# A nanobody against an AraC-type arabinose-binding/dimerisation domain

A loop tryptophan, contacted by several parts of the starting nanobody at once, distinguishes this site on an AraC-type arabinose-binding/dimerisation domain-containing protein from a Sphingobacteriaceae bacterium. All structures and binding changes here come from computation, not from laboratory measurement.

Target sequence: MNRVFMKTHLLGMPFSAVIHRFKDIEQGDAHDHPFAFTSTILHGGYIEQIFSITEEGHWHTETVHRKPGDTFRVEATCIHKIIGLPNGECYTIILPEVKVREPHFWRFNEQGISCRVWSKRIFKPYQPAVSPANQQVR

Starting nanobody: DVQLVESGGGVVQPGGSLRLSCVASGYSVDSVDSGWYRQAPGKEREKVAHININGNTDYADSAKGRFTISRDESKNTVYLQMNSLRPEDTAAYYCRADSRMDFDDYWGQGTLVTVSS

Backbone model:
């Protein structure tokens, strides 16, 4: 994946954008993001798999096709991977928001869910968080 | 914070050897892909060597057989061993870390290698 960083001014304010070129589908693990971002598909399009985790620790996926002209916001916590390039490549322009977290890689299989923070090698089993308010309910 | 700090550059005669080091902080070197790039004056920056998270290596044609990329997890360091140096290897050498995330690349400040007779 190639990245080109651009900085510009919009309406008198600094404006940061990133152009991504996707040439290959992702062969590794699904991942989330350090920030939310708005993506616009400039050329080609891609197919992505988005993963969701239930409170019981089960998981499911949905497949989404992103086409030229599509604009959409992605939450920092959205877990996905690119699984198809219908036109062999895709160009996107990305407008990042402020960083709010460290991104993780995720694995989903019949044995369950595991993740690693990007800066560490070892995957650990994932257990859905139990909020302090929720420990009294149920 | 992520930091990459290169060292080991210097002036060497043709046929000589240098070992470049890239000390990483803020992440484990075995959790990312790493590479060495170089830029000679008036030229574009080019890949020299790459090592992926699984330890597989790849080299530019100009470096094959002469240069070796490696890493040492206990010192959190990535190395470039450069042998049989030539004047055309003269460049600033940069360490790169790629977290395999879409949005972040990390670069060192560079270390200068000069090969002159």
């Amino acid at each position: 994946m190639n990245r080109v960083f651009m900085k510009t001014h919009l309406l008198g304010m600094p404006f940061s954008a990133v152009i991504h070129r996707f040439k290959d589908i992702e062969q590794g693990d699904a991942h989330d993001h350090p920030f939310a971002f708005t993506s616009t598909i400039l050329h080609g399009g891609y197919i992505e798999q988005i993963f969701s985790i239930t409170e019981e620790g089960h998981w499911h996926t949905e497949t989404v096709h992103r086409k030229p002209g599509d604009t959409f916001r992605v939450e920092a916590t959205c877990i996905h991977k690119i699984i198809g390039l219908p036109n062999g490549e895709c160009y996107t322009i990305i407008l990042p928001e402020v960083k709010v977290r460290e991104p993780h890689f995720w694995r989903f299989n019949e044995q369950g869910i595991s993740c690693r923070v990007w800066s560490k090698r070892i995957f650990k089993p994932y257990q859905p968080a139990v909020s302090p308010a929720n420990q009294q309910v149920r | 914070d992520v930091q990459l700090v290169e060292s080991g550059g210097g002036v060497v005669q043709p046929g000589g050897s240098l070992r470049l080091s890239c000390v990483a902080s803020g992440y484990s070197v075995d959790s990312v892909d790493s590479g060495w790039y170089r830029q000679a004056p008036g030229k574009e920056r080019e890949k020299v060597a790459h090592i992926n998270i699984n330890g597989n290596t790849d080299y530019a044609d100009s470096a094959k057989g002469r240069f070796t990329i490696s890493r040492d997890e206990s010192k959190n360091t990535v190395y470039l061993q450069m042998n049989s140096l030539r004047p055309e290897d003269t460049a600033a050498y940069y360490c790169r870390a790629d977290s395999r995330m879409d949005f972040d690349d990390y670069w060192g400040q560079g270390t200068l290698v000069t090969v002159s007779s």

Numbering is sequential along each chain. Mutations are always in the binder, and three-letter names denote target residues unless marked otherwise. Each variant is built from and compared with the working design, the best so far.

## CDR3 and CDR1 around Arg3 and Trp118

The first variant changes aspartate 102 to alanine in CDR3. The aspartate rests on His20, lies near the like-charged Glu26, and hydrogen-bonds through its backbone to Arg3 and His20. The mutation amounts to a large predicted loss for binding, and no reliable pose emerges. Since alanine has the same backbone groups, the aspartate side chain may help shape the loop.

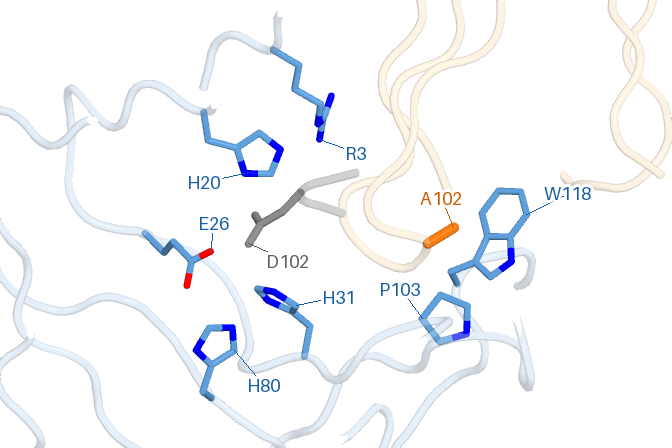
Aspartate 102 to alanine, overlaid on the earlier pose near Arg3, His20 and Glu26, with the old side chain gray, the new one orange and target residues blue. Only one of the repeated predictions is pictured each time, with dashes for its possible hydrogen bonds; only those that persist from model to model count as bonds in the text.

In CDR1, a variant pairs tyrosine 27 to phenylalanine with serine 31 to methionine. The tyrosine lies against Trp118 and Ser119, while the serine bonds to their backbone and touches Ser119 through Arg121. The computed verdict is a large loss, again without a dependable pose. Both mutations remove a hydroxyl, and methionine may also crowd the loop.

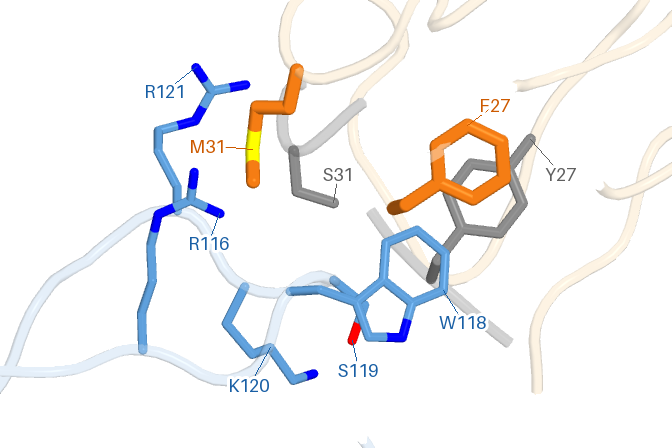
Tyrosine 27 to phenylalanine and serine 31 to methionine, beside Trp118, Ser119 and Arg121.

Aspartate 104 to valine alters a CDR3 residue that only grazes Arg3 and Pro34. Relative to the working design, predicted binding improves, and the mutation is kept. Valine makes no lasting contact, but the pose shifts: CDR1 trades its Ser119 hydrogen bonds for new ones to Trp118 and Arg116. The benefit is probably indirect, perhaps from removing charge from an acidic loop.

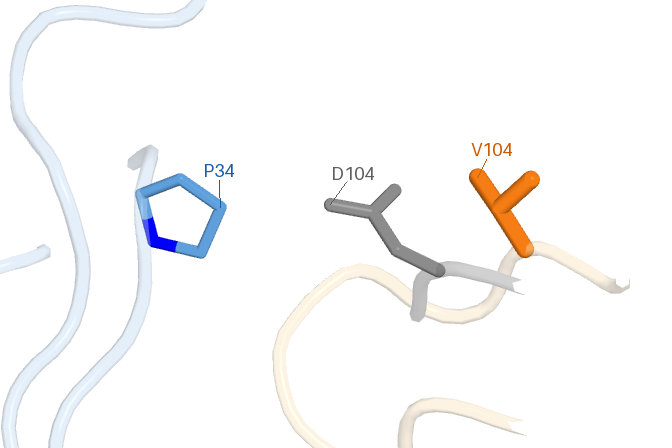
Aspartate 104 to valine, near Pro34.

Methionine 101 to leucine comes with aspartate 105 to serine. The methionine sits among His31, Pro103, His104, Phe105 and Trp118, and the aspartate now touches Lys7. The pair registers as a predicted gain, and both mutations are carried forward. Leucine gives up His104 but adds a backbone hydrogen bond to His33, while serine has no steady partner. Leucine may fit this ring-lined patch well, though neither mutation is tested alone.

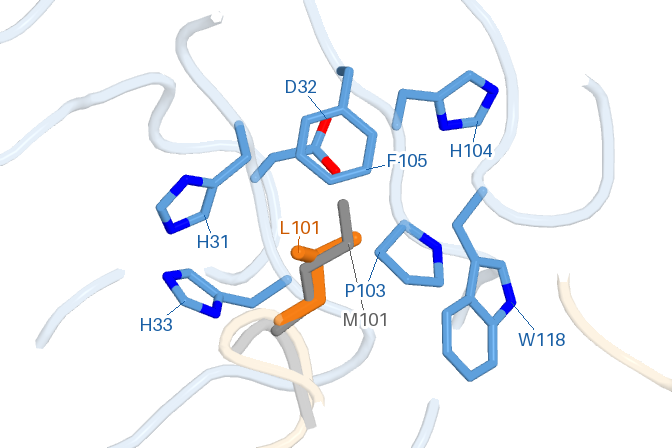
Methionine 101 to leucine, among His31, His33, Pro103, Phe105 and Trp118.

## The pocket around Phe35 and Ile94

Arginine 96 to lysine is combined with phenylalanine 103 to leucine. The arginine has no stable contact, whereas the phenylalanine fills a pocket of Val18, His20, His33, Phe35, Phe37 and Ile94. The predicted result is a large loss. Lysine also lacks a partner, and leucine reaches Pro96 but leaves His20, His33 and Phe37. The pose moves and CDR1 loses polar contacts, plausibly because leucine cannot replace a flat ring among aromatic neighbours.

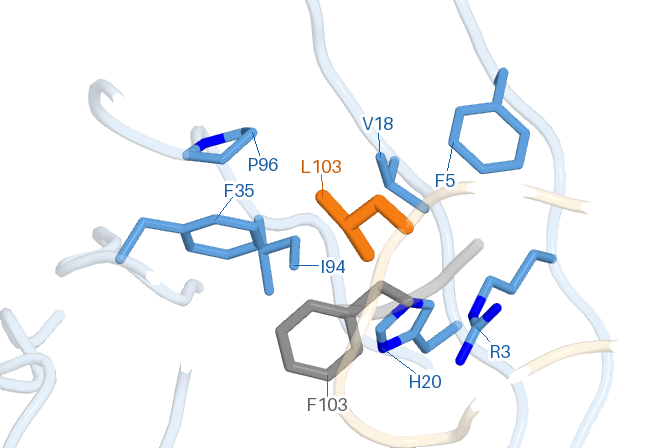
Phenylalanine 103 to leucine, with Val18, His20, Phe35, Ile94 and Pro96.

Another variant changes aspartate 98 to glutamate, at a position now lacking steady contacts, and the pocket-filling phenylalanine 103 to asparagine. Against the working design, modelled binding deteriorates sharply, with no trustworthy pose. A small amide is probably a poor match for this largely hydrophobic pocket, although glutamate may contribute.

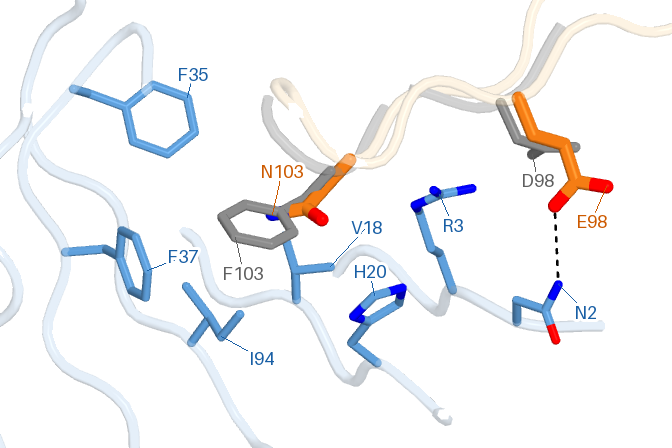
Aspartate 98 to glutamate and phenylalanine 103 to asparagine, with Arg3, Phe35, Phe37 and Ile94.

## Contacts across the three CDRs

Serine 31 to asparagine accompanies asparagine 54 to histidine in CDR2. The serine touches Phe105 and Trp118 and bonds to Arg116 and the Trp118 backbone, while the asparagine rests on Gln27. Together they are a large predicted loss. Histidine gains a bond to the Gln27 backbone, and the new asparagine keeps serine's bonds but no longer packs against Trp118. Binder Val2 and Ser28 also lose that tryptophan, suggesting that a larger residue 31 unsettles the area.

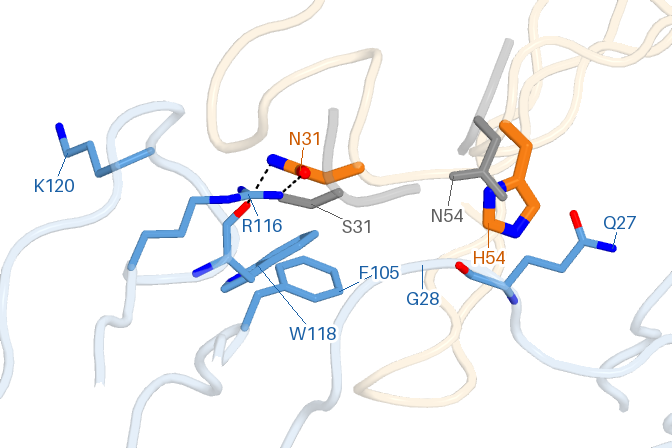
Serine 31 to asparagine and asparagine 54 to histidine, near Gln27, Phe105, Arg116 and Trp118.

Aspartate 30 to asparagine is tried with leucine 101 to isoleucine. The aspartate forms a salt bridge with Arg121 and a backbone bond to Arg116, and the leucine occupies the patch beside Trp118. The computed verdict is a loss. Asparagine holds neither interaction, and isoleucine preserves the packing but not the His33 bond. The missing charge is a plausible cause, which new bonds to Asp24 and Ile25 elsewhere apparently fail to offset.

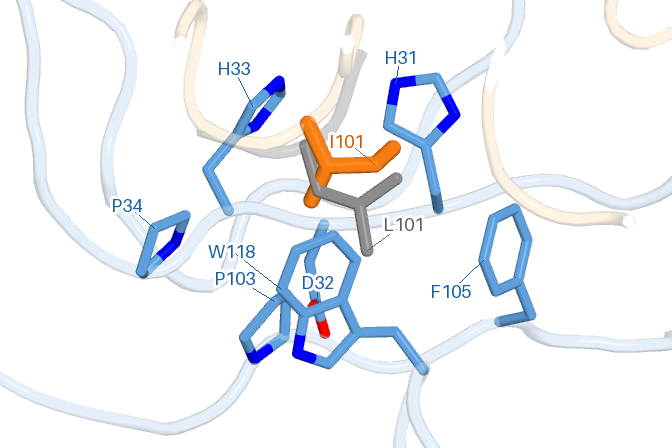
Leucine 101 to isoleucine, among His31, His33, Pro103, Phe105 and Trp118.

Leucine 101 to valine and phenylalanine 103 to leucine together alter the residues in the Trp118 patch and the Phe35 pocket. Predicted binding falls far below that of the working design, and the pose is unresolved. Shrinking both side chains probably leaves too little hydrophobic contact.

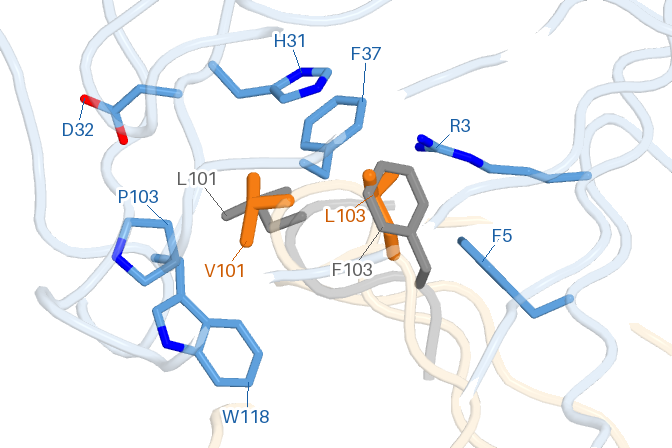
Leucine 101 to valine and phenylalanine 103 to leucine, with His31, Phe37, Pro103 and Trp118.

Asparagine 54 to tyrosine, beside Gln27, is paired with phenylalanine 103 to serine in the pocket. This combination is a large predicted loss. Tyrosine spreads across Glu26 to Gly28 and bonds to the Gln27 backbone, but serine only touches Phe5 and bonds to His20. The vacated pocket likely outweighs the added CDR2 contact.

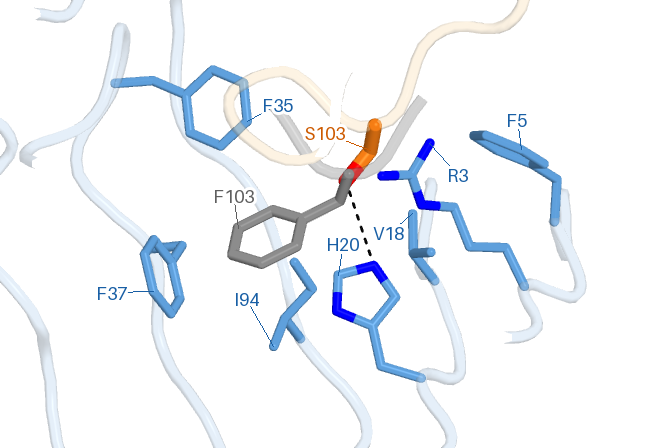
Phenylalanine 103 to serine, with Phe5, His20, Phe35, Phe37 and Ile94.

Serine 28 to threonine changes a CDR1 residue that touches Ser119 and shares a backbone hydrogen bond with Trp118. The computed verdict is a gain, and threonine joins the working design. It bonds to Arg116 and lies against Arg121, while CDR2 gains bonds to Asp24 and Ile25. A hydroxyl with an added methyl may suit the arginines' polar tips and nonpolar stems, even though CDR1 surrenders some Trp118 contacts.

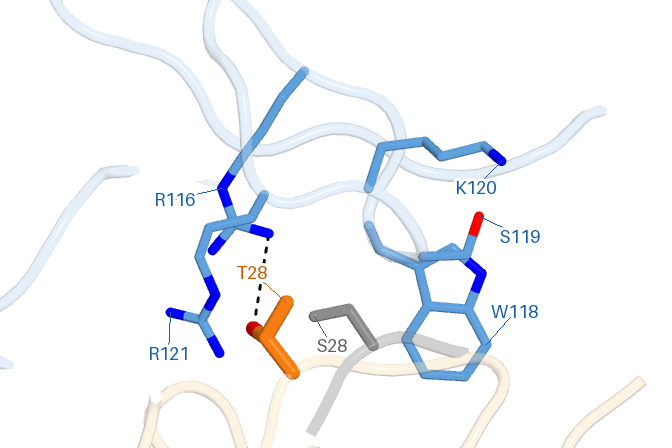
Serine 28 to threonine, beside Arg116, Trp118, Ser119 and Arg121.

## CDR3 beside Trp118

Leucine 101 to glycine removes the side chain lying against His31, Pro103, Phe105 and Trp118. Relative to the working design, predicted binding deteriorates steeply, and no credible pose remains. This lone mutation suggests that the patch needs filling, though glycine may also loosen the loop.

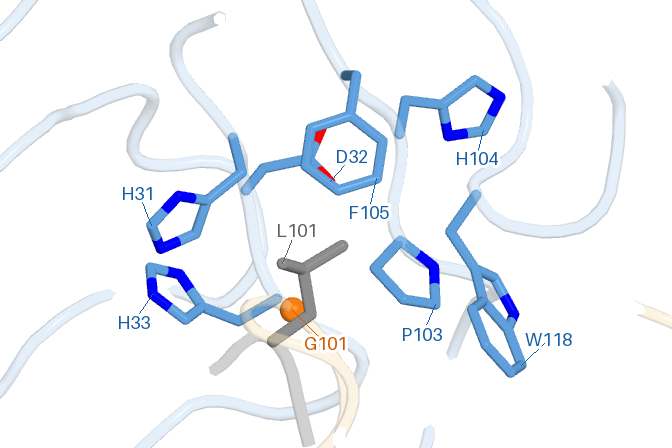
Leucine 101 to glycine, with His31, Pro103, Phe105 and Trp118.

Serine 99 to aspartate changes another residue touching Trp118. The mutation is a predicted loss. Aspartate keeps that contact and adds a backbone bond to Arg3, but binder Thr28 loses its Arg116 bond and binder Arg100 its Asp24 salt bridge. A carboxylate here may disturb the neighbouring loops.

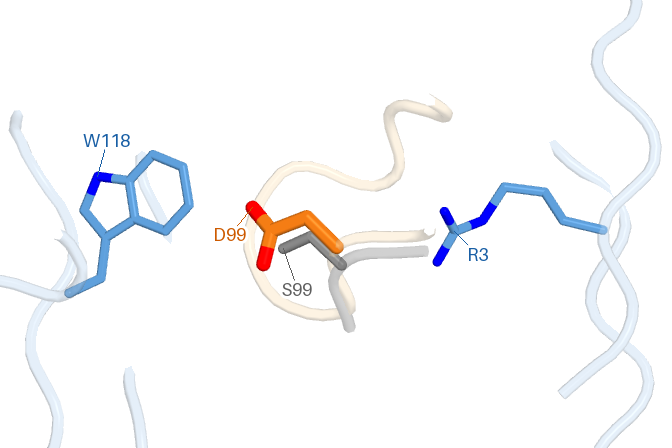
Serine 99 to aspartate, near Arg3 and Trp118.

Leucine 101 to methionine restores the starting residue in the Trp118 patch, alongside phenylalanine 103 to leucine in the pocket. The modelled result is a large loss. Methionine retains its predecessor's partners, but the new leucine touches only Phe35 and Ile94. Suspicion therefore falls on position 103, although that mutation is not isolated.

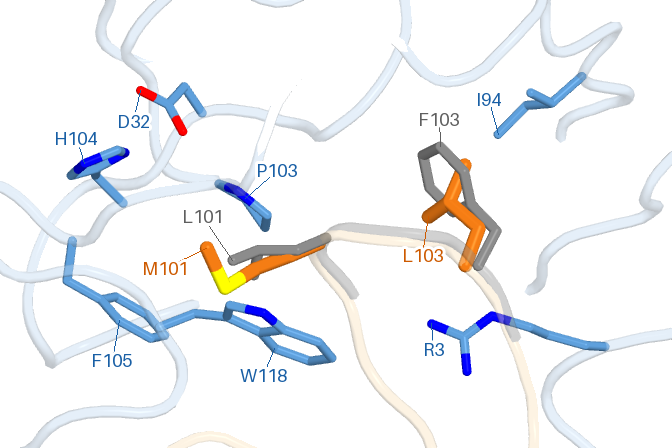
Leucine 101 to methionine and phenylalanine 103 to leucine, with Ile94, Pro103, Phe105 and Trp118.

Serine 99 to glutamate places a longer acid at the Trp118 contact. Compared with the working design, predicted binding drops markedly. Like aspartate, glutamate touches Trp118 and gains the Arg3 backbone bond, while binder Thr28 releases Arg116. Binder Val2 also leaves Trp118, so extra length may compound the problem of charge.

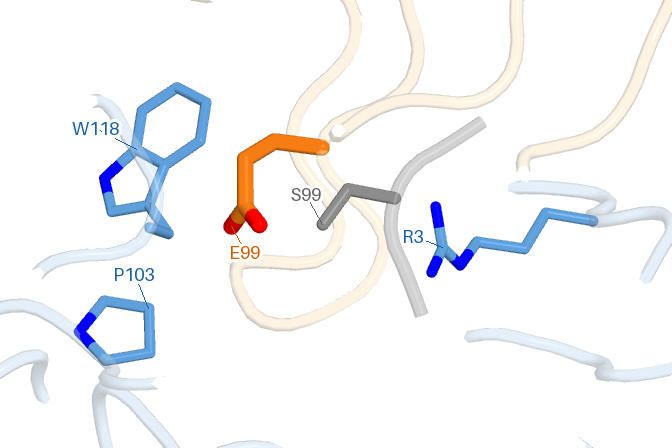
Serine 99 to glutamate, near Arg3, Pro103 and Trp118.

Serine 99 to proline is combined with arginine 100 to glycine. The serine touches Trp118, and the arginine forms salt bridges with Asp24 and Glu26. The pair is a large predicted loss. Proline stays on Trp118, glycine merely brushes His31 and Phe105, and the pose shifts, breaking the Arg121 salt bridge to binder Asp30. Lost charge pairing and an altered backbone could both contribute.

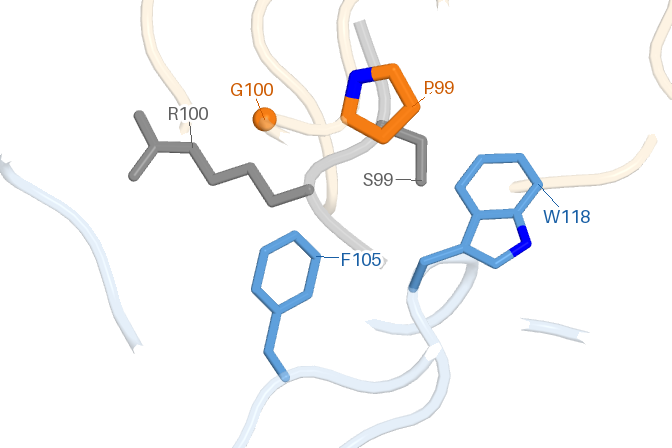
Serine 99 to proline and arginine 100 to glycine near Phe105 and Trp118, with the earlier binder overlaid on the new pose.

## The assembled interface

The best design carries serine 28 to threonine, methionine 101 to leucine, aspartate 104 to valine and aspartate 105 to serine. Its modelled interface is confident, and it is predicted to bind far better than the starting nanobody.

Final nanobody: DVQLVESGGGVVQPGGSLRLSCVASGYTVDSVDSGWYRQAPGKEREKVAHININGNTDYADSAKGRFTISRDESKNTVYLQMNSLRPEDTAAYYCRADSRLDFVSYWGQGTLVTVSS

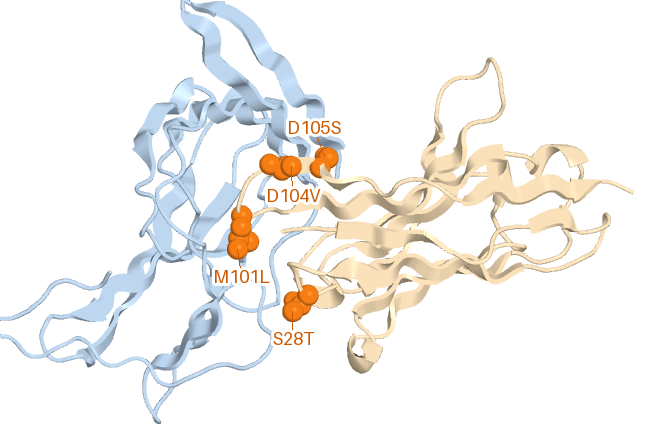
The final complex, with the target pale blue, the binder pale orange and mutated side chains as orange spheres.

The predictions favor a hydrophobic CDR3 core, with leucine at binder position 101 against Phe105 and Trp118, and phenylalanine at 103 in the Phe35 pocket. Every replacement of that phenylalanine fares far worse, though always alongside another mutation. Around this core, they favor threonine at 28 for Arg116, aspartate at 30 for Arg121, arginine at 100 for Asp24 and Glu26, and small serines at 31 and 99, with the evidence for 30, 31 and 100 coming from paired mutations. Valine is preferred to aspartate at 104. The computed results argue against acids at 99, glycine at 101, alanine in place of aspartate 102, and trading core packing for peripheral hydrogen bonds.